Student: A loop glutamate sits beside a hydrophobic patch on this target, a LysR family substrate-binding domain-containing protein from Bacillaceae. How does the antibody Fv meet it?

Target: MAKYCGLEYKTLWTQPHCIILHQDHPLADRTSINISELAHDSFVMLDREEAPPGYDLLLAACSNHGFSPNLVSTALRIEAVYIMVDAEIGITILPKYLQLYAPPTLRFINIEGDDLAIDVLASWKKINKNPSLSLFIEELEMLHSLINN

Starting design: VH: EVQLQESGPSLVKPSQTLSLTCSVTGDSLSVKLLSWIRKFPGNKLEYMGYILLDTFINYHPSLKSRISITRDTSKNQYYLQLNSVTTEDTATYYCASRRSTVWGAGTTVTVSS VL: DIVLTQSPATLSVTPGDSVSLSCRASQSVSYRLHWYQQKSHESPRLLIKYVSKLMSGIPSRFSGSGSGTDFTLSINSVETEDFGMYFCQQNLRNSITFGGGTKLEIK

In silico complex, binder last:
Amino acid sequence: MAKYCGLEYKTLWTQPHCIILHQDHPLADRTSINISELAHDSFVMLDREEAPPGYDLLLAACSNHGFSPNLVSTALRIEAVYIMVDAEIGITILPKYLQLYAPPTLRFINIEGDDLAIDVLASWKKINKNPSLSLFIEELEMLHSLINN
Amino acid sequence: EVQLQESGPSLVKPSQTLSLTCSVTGDSLSVKLLSWIRKFPGNKLEYMGYILLDTFINYHPSLKSRISITRDTSKNQYYLQLNSVTTEDTATYYCASRRSTVWGAGTTVTVSS
Amino acid sequence: DIVLTQSPATLSVTPGDSVSLSCRASQSVSYRLHWYQQKSHESPRLLIKYVSKLMSGIPSRFSGSGSGTDFTLSINSVETEDFGMYFCQQNLRNSITFGGGTKLEIK
């Protein structure tokens, strides 16, 4: 559980990401890739307006690995991002469930470690005087686990 | 298989607009990204720009103010316009498909008074 | 702009020799470096994609190596059909540029 000054946080669930690149890319046959290996590649992404948390998470993950991604283009729709990756203009990183929409020439590669998971957080004051809050958070976590597992 | 063929004038006067056509035959649906490249006298190549489908366009920065790359899907044709040409624009112009690695035969354009 | 510098400008060899052609980038292009061949009176042809991926139909005597800023095209036992111009190209980011070329000619 992450702790910040005056607040407590709890991760409710995570949404894993993968690296998406063309089958001719030098890393296309890997089972997993460390983010630092992508420091000098070209990136295409969904526009920040379309996916603010995912966009910001990607930038933060790259920064934590010592680089800013070389962003060459953005698009408002996932299909357009896939077209750009298929044209070998760049690579992208997206949540794994989006692979259902991809052309068969694309490869989906696991990210080494856990840096690019979107956490859904609940936060509250460190001193919680409402006992129902804890029970509510526990019920949300149980419901999420049942629905998504 | 895909074939590409450039066409247009072989002589253009300075300050005019150079207009070239790239015609695509064969498996034209496999062409998603089309590039224009030119070769200057002296064997120097310059990547002028590309168009991906109808909407994603990239131009060489030095040409951005005077280049236009467009497409007509109903005719399977791609177009290059280069405005305000000078003698420095004398070159052999190629279109190329990046995915199929196919190049046209090239068309030589001379810019001269 | 990423400048690609090829050396030597001209390389004169006898068929059967093995040669290496150099391409150096003004800044890292990672693995987004490609090699083209252009013979007299022909259009350019892609030989190698992504530093070392040999294109279909290209003889195995061609190979590529390098990383970052320093790249090499090697031809093991040059054949008479190999003479012509060789260009490197990078396509990192929105910048796409060619090197100045190396002419491979018969001695």
């Amino acid at each position: 559980m992450a702790k910040y000054c005056g607040l407590e946080y709890k991760t409710l669930w995570t949404q894993p990401h993968c690296i998406i690149l063309h089958q001719d890319h030098p890393l296309a046959d890997r089972t997993s890739i460390n983010i630092s290996e992508l420091a000098h590649d070209s990136f295409v992404m969904l526009d920040r307006e379309e996916a603010p948390p995912g966009y910001d998470l990607l930038l933060a993950a790259c920064s934590n690995h010592g680089f800013s991604p070389n962003l060459v283009s953005t698009a408002l729709r996932i299909e357009a991002v896939y077209i750009m990756v298929d044209a070998e203009i760049g690579i992208t990183i997206l949540p794994k469930y989006l692979q259902l929409y991809a052309p068969p020439t694309l490869r989906f590669i696991n990210i080494e470690g856990d840096d690019l998971a979107i956490d859904v957080l609940a936060s509250w004051k460190k001193i919680n005087k409402n006992p129902s809050l804890s029970l509510f958070i526990e019920e949300l976590e149980m419901l999420h686990s049942l629905i998504n597992n | 298989e895909v074939q590409l063929q450039e066409s247009g004038p072989s002589l253009v006067k300075p300050s005019q607009t150079l207009s070239l056509t790239c015609s695509v035959t064969g498996d034209s649906l496999s062409v998603k990204l089309l590039s224009w490249i030119r070769k200057f006298p002296g064997n120097k190549l310059e990547y002028m720009g590309y168009i991906l489908l109808d909407t994603f366009i990239n131009y060489h920065p030095s040409l951005k103010s005077r280049i236009s790359i467009t497409r007509d899907t109903s005719k399977n044709q791609y177009y290059l316009q280069l405005n305000s040409v000078t003698t420095e624009d004398t070159a052999t112009y190629y279109c190329a498909s990046r995915r199929s690695t196919v190049w046209g035969a090239g068309t030589t354009v001379t810019v001269s008074s | 702009d990423i400048v690609l510098t090829q050396s030597p400008a001209t390389l004169s060899v006898t068929p059967g020799d093995s040669v290496s052609l150099s391409c150096r980038a003004s800044q890292s292009v990672s693995y987004r470096l490609h090699w083209y061949q252009q013979k007299s009176h022909e259009s350019p042809r892609l030989l190698i994609k992504y530093v070392s991926k040999l294109m279909s139909g290209i003889p195995s005597r061609f190979s590529g190596s390098g990383s970052g800023t320093d790249f090499t095209l090697s031809i093991n036992s040059v054949e008479t059909e190999d003479f012509g111009m060789y260009f490197c190209q990078q396509n990192l980011r929105n910048s796409i540029t060619f090197g100045g070329g190396t002419k491979l000619e018969i001695k």

Tutor: Every structure and binding outcome here is computed, not measured. Numbering is sequential along each chain; binder residues carry VH or VL, and unmarked ones are the target's. That glutamate, Glu88, pairs with VL Lys49, while VH side chains cover Ile83, Met84 and Ile89.

Student: Take isoleucine in place of VH Leu33, histidine in place of VH Arg98 and isoleucine in place of VL Ser30. The leucine touches Ile89, the arginine nothing steadily, and the serine grazes His40. Could these edits tighten the hold?

Tutor: No, a looser hold is predicted. VH Ile33 meets Ile83 and Ala87, VH His98 grazes Asp86 and VL Ile30 meets His40. VL Arg32 loses its Asp41 salt bridge, which may contribute.

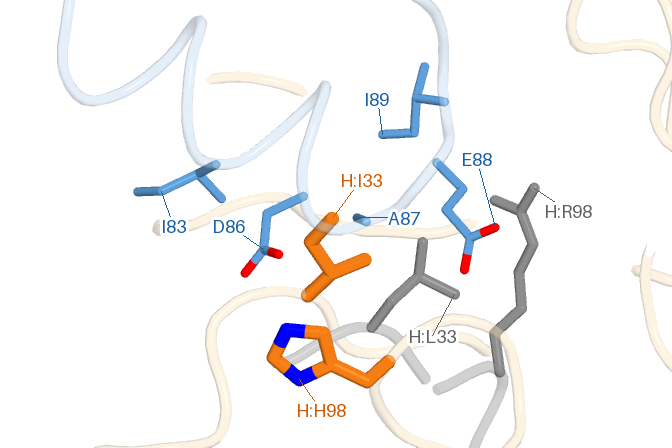
Isoleucine in place of VH Leu33 and histidine in place of VH Arg98 near Ile83 and Asp86, with old side chains gray, new ones orange and the target blue. Each close-up shows one of several predicted models, with close polar atoms joined by dashes; only those that persist from model to model count as bonds in the text.

Student: Is a variant stronger or weaker with threonine in place of VL Ser28, which lacks steady contact, and lysine in place of VL Asn91, which brushes Ser42 and Glu88?

Tutor: Far weaker, as modelled. The threonine only grazes His40, and the lysine finds no target partner, perhaps leaving its charge poorly accommodated.

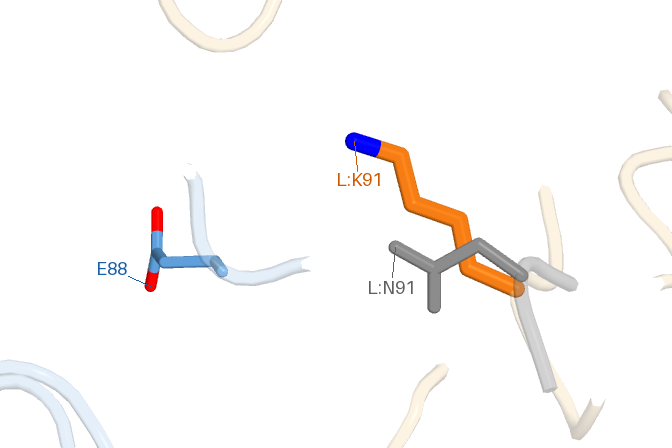
Lysine in place of VL Asn91, near Glu88.

Student: VL Ser30 grazes His40, and VL Arg93 hydrogen-bonds to Ser42 and Asn70. Would alanine in place of that serine and asparagine in place of that arginine beat the running best?

Tutor: Most likely, by the prediction, and both carry forward. VL Ala30 rests against His40, VL Asn93 brushes Ser42 and Val72, and VL Leu92 gains a backbone hydrogen bond to Ser42. Neither edit can be credited alone.

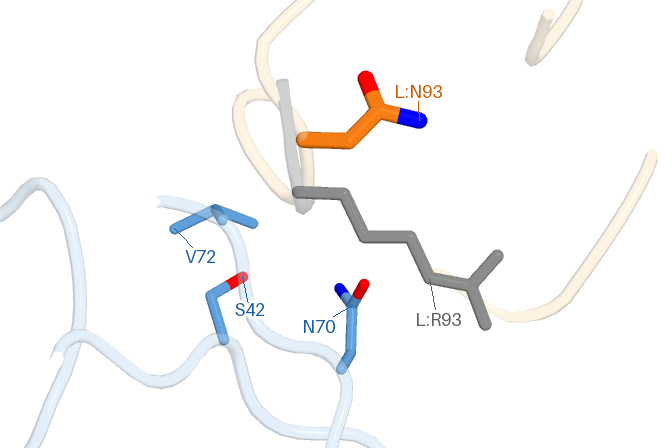
Asparagine in place of VL Arg93, near Ser42 and Asn70.

Student: VL Arg32 salt-bridges Asp41 and hydrogen-bonds to Ser42 and the Glu88 backbone. Might phenylalanine in its place bind more poorly?

Tutor: No, it is expected to bind better, and it stays. The ring lies against His40 and Asp41, while VH Phe56 shifts from Ala80 and Met84 to Ser73 and Ile89. Packing may outweigh polar bonds that compete with water.

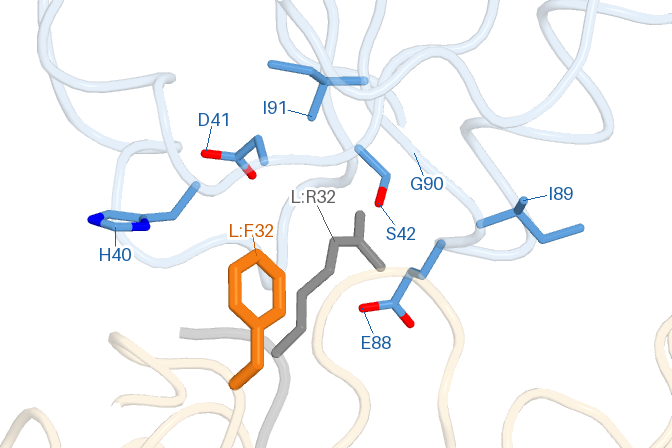
Phenylalanine in place of VL Arg32, near His40 and Asp41.

Student: VL Tyr31 hydrogen-bonds to His25 and Asp41; VL Lys49 pairs with Asp24 and Glu88. Could glutamine in place of the tyrosine and arginine in place of the lysine grip tighter?

Tutor: No, the modelled grip loosens. Arginine keeps both salt bridges, but glutamine touches only Pro26. Losing the tyrosine's contacts plausibly outweighs salt bridges gained elsewhere.

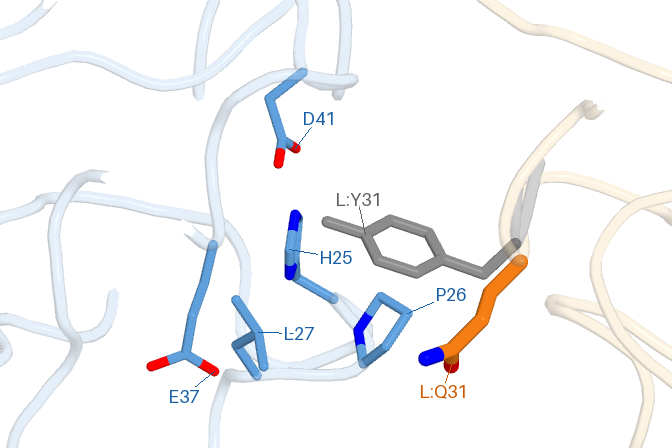
Glutamine in place of VL Tyr31, near His25, Pro26 and Asp41.

Student: Consider alanine in place of VH Leu33, valine in place of VH Phe56 and phenylalanine in place of VL Asn94. All three originals contact Ile89. Stronger or weaker?

Tutor: Much weaker, in the prediction. VL Phe94 reaches Val72 and Ile89 but loses a hydrogen bond, VH Ala33 merely grazes Ala87, and VH Val56 loses steady contact. The smaller side chains probably cover too little.

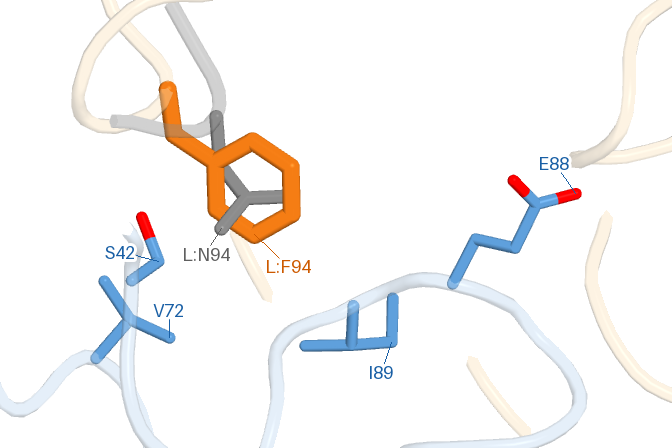
Phenylalanine in place of VL Asn94, near Val72 and Ile89.

Student: Would serine in place of VL Ala30, arginine in place of VL Phe32 and serine in place of VL Asn91 beat the running best? The first two originals touch His40, the third nothing steadily.

Tutor: Probably not; it is predicted to fall short. VL Ser30 still touches His40 and VL Ser91 has no partner. The arginine bonds to the Glu88 backbone, perhaps a poor trade for the ring's packing.

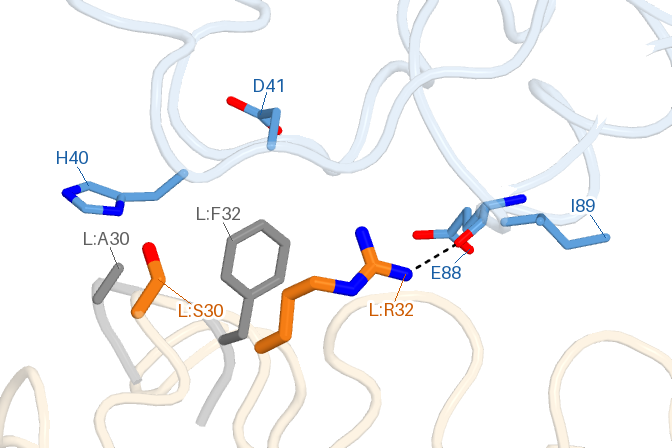
Arginine in place of VL Phe32 and serine in place of VL Ala30, near His40 and Asp41.

Student: VH Leu52 nestles against Ile83, Met84 and Ala87. Might serine in its place bind more poorly?

Tutor: Yes, far poorer binding is expected. Serine keeps none of those contacts, probably being too small and polar for this hydrophobic helix face.

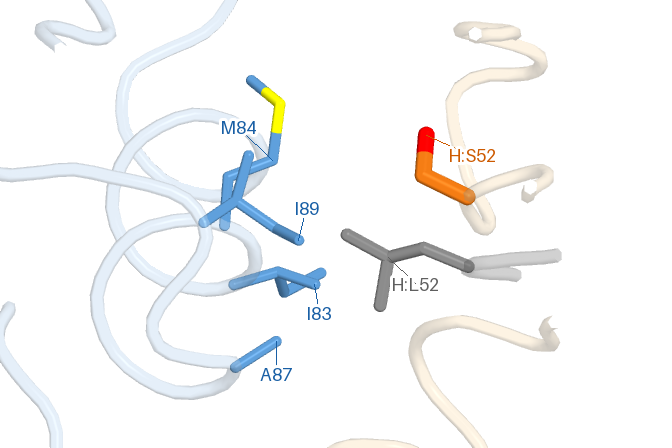
Serine in place of VH Leu52, near Ile83, Met84 and Ala87.

Student: Could leucine in place of VH Phe56, which touches Ser73 and Ile89, tighten the hold?

Tutor: No, the predicted hold stays similar, so the running best stands. Leucine still meets Ile89, suggesting the ring is dispensable.

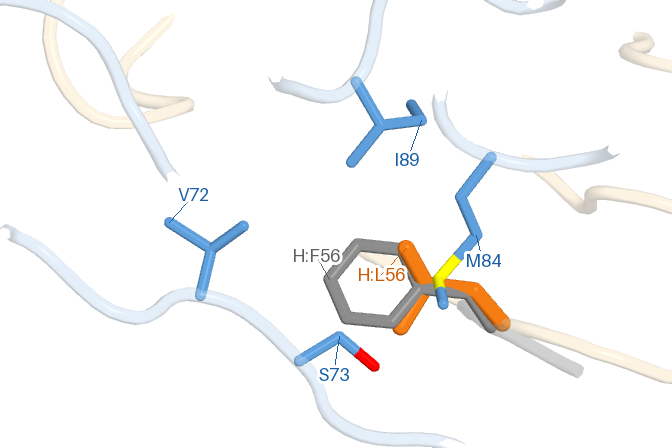
Leucine in place of VH Phe56, near Ser73 and Ile89.

Student: Is binding stronger or weaker with alanine in place of VH Ser28, which has no steady target contact?

Tutor: Neither; it is computed to be equivalent and isn't kept. Alanine makes no steady contact either, which likely explains it.

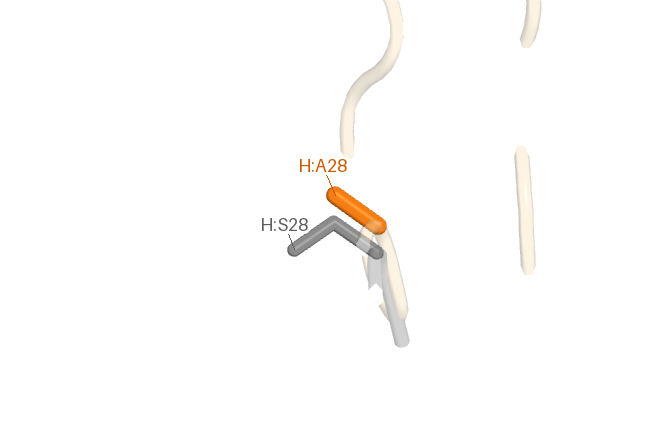
Alanine in place of VH Ser28, with no target residue nearby.

Student: Would tryptophan in place of VH Leu52, against Ile83, Met84 and Ala87, beat the running best?

Tutor: Probably not; it is predicted to fall far short. No reliable binding arrangement emerges, so crowding by the large ring is only a guess.

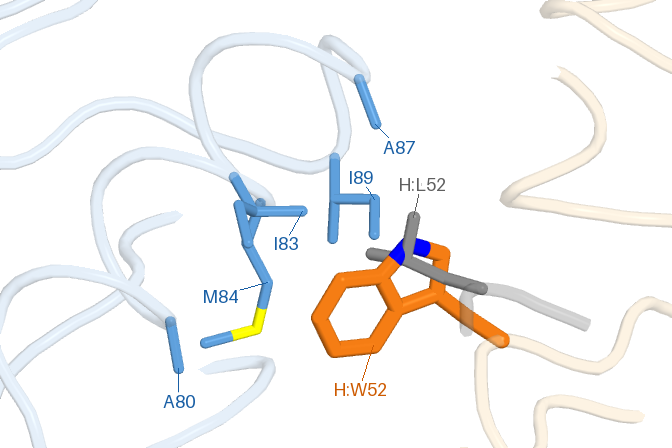
Tryptophan in place of VH Leu52, near Ile83 and Met84.

Student: Take tyrosine in place of VH Leu52, arginine in place of VL Tyr31 and valine in place of VL Tyr50. The leucine meets that helix, and both original tyrosines cover His25 and Pro26. Might binding suffer?

Tutor: Yes, much poorer binding is expected. The modelled placement is too uncertain for contacts to explain why.

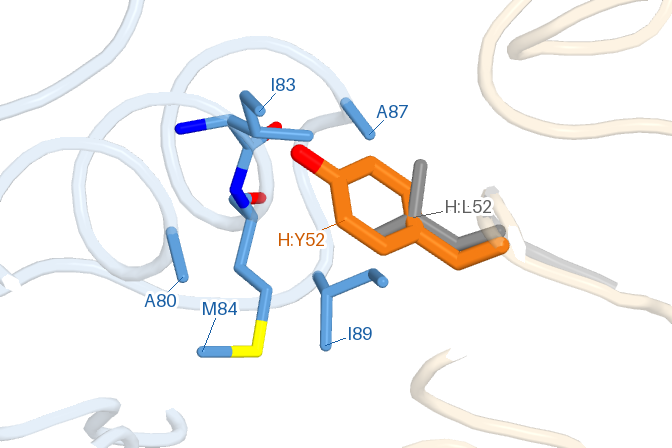
Tyrosine in place of VH Leu52, laid onto the earlier design's pose near Ile83 and Met84.

Student: VH Phe56 touches Ser73 and Ile89; VL Tyr50 covers Asp24, His25 and Pro26 and hydrogen-bonds to Glu88. Could tyrosine in place of the former and leucine in place of the latter hold tighter?

Tutor: No, the computed hold is far looser. VH Tyr56 keeps those contacts and adds Met84, whereas VL Leu50 retains only Pro26, making it the likelier cause.

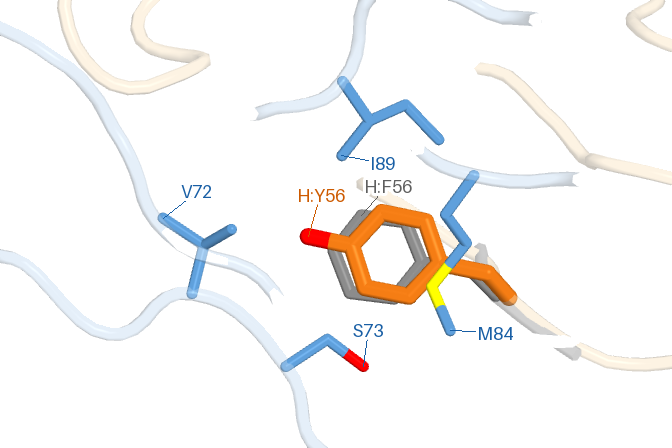
Tyrosine in place of VH Phe56, near Ser73, Met84 and Ile89.

Student: Consider leucine in place of VH Thr55, which grazes Ala80 and Met84, leucine in place of VH Phe56, on Ser73 and Ile89, and threonine in place of the unengaged VL Asn91. Stronger or weaker?

Tutor: Stronger, as predicted, and all three carry forward. VH Leu55 meets Ala80 and Ile83, VH Leu56 meets Met84 and Ile89, and VL Thr91 stays unengaged. Since VH Leu56 alone makes little difference, added helix coverage by VH Leu55 is a plausible but unisolated reason.

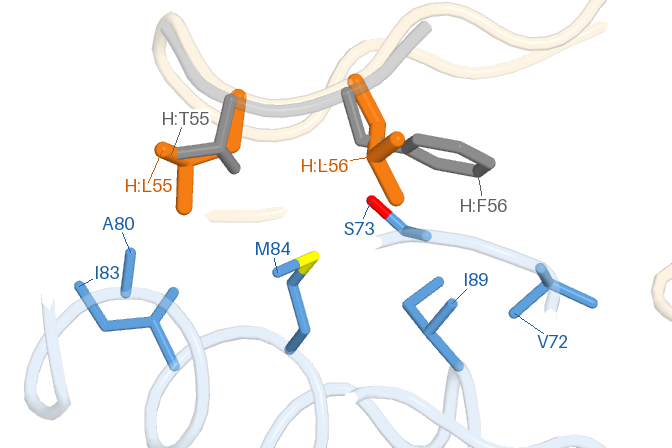
Leucines in place of VH Thr55 and VH Phe56, near Ala80, Ile83, Met84 and Ile89.

Student: Would a variant win with leucine in place of VH Tyr50, on Ile89, threonine in place of VH Leu55, on Ala80 and Ile83, and glutamate in place of VL Phe32, on His40 and Asp41?

Tutor: Probably not; weaker binding is predicted. VH Leu50 only grazes Ile89, and the other two lose steady contact. Asp41 may also repel the glutamate.

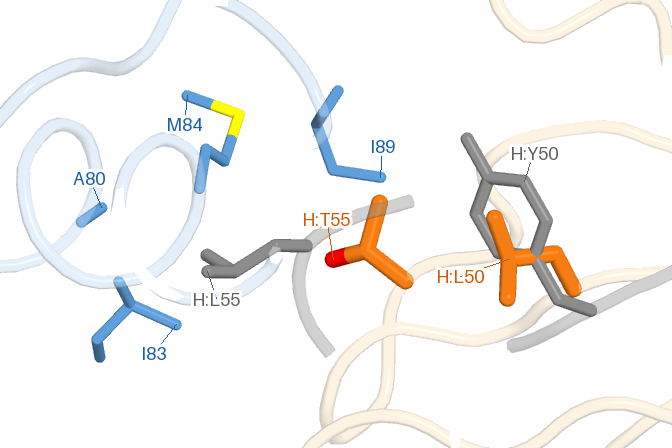
Threonine in place of VH Leu55 and leucine in place of VH Tyr50, near Ala80, Ile83 and Ile89.

Student: Might histidine in place of VL Asn93, now hydrogen-bonded to Ser42 and Asn70, bind more poorly?

Tutor: No, similar binding is expected, and asparagine stays. Histidine keeps both bonds, and its extra packing against Asn70 apparently adds little.

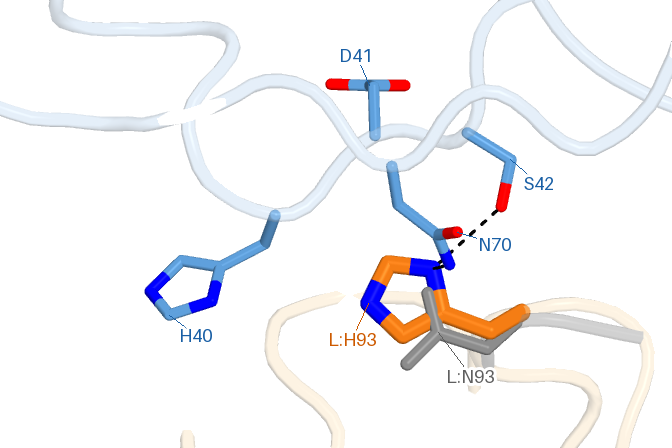
Histidine in place of VL Asn93, near Ser42 and Asn70.

Student: Which design is best overall?

Tutor: The one carrying VH Leu55 and Leu56 with VL Ala30, Phe32, Thr91 and Asn93, predicted to bind far better than the start.

Final design: VH: EVQLQESGPSLVKPSQTLSLTCSVTGDSLSVKLLSWIRKFPGNKLEYMGYILLDLLINYHPSLKSRISITRDTSKNQYYLQLNSVTTEDTATYYCASRRSTVWGAGTTVTVSS VL: DIVLTQSPATLSVTPGDSVSLSCRASQSVAYFLHWYQQKSHESPRLLIKYVSKLMSGIPSRFSGSGSGTDFTLSINSVETEDFGMYFCQQTLNNSITFGGGTKLEIK

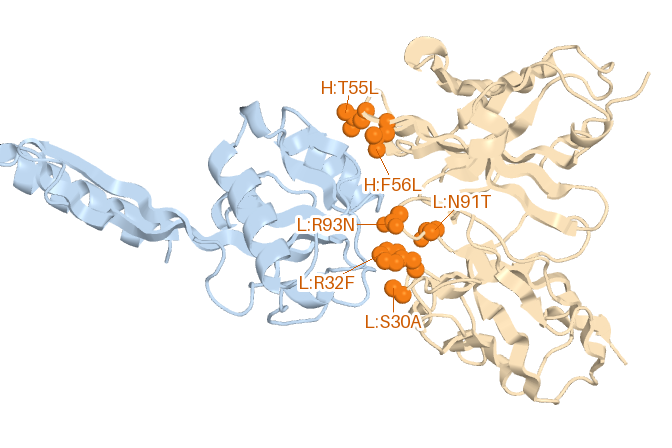
The final complex, target pale blue and binder pale orange, with side chains that differ from the start as orange spheres.

Student: What does this target want from a binder?

Tutor: The predictions favor leucine-sized hydrophobic side chains at VH 52, 55 and 56, covering Ala80, Ile83, Met84, Ala87 and Ile89. They favor phenylalanine at VL 32 against His40 and Asp41, and, judging from combined edits, tyrosines at VL 31 and 50 that cover His25 and Pro26 while hydrogen-bonding to Asp41 and Glu88. The best design also keeps a positive charge at VL 49, by Asp24 and Glu88, and a hydrogen-bonding side chain at VL 93. The predictions argue against small polar or bulky aromatic residues at VH 52, charges at VL 32, and giving up either VL tyrosine.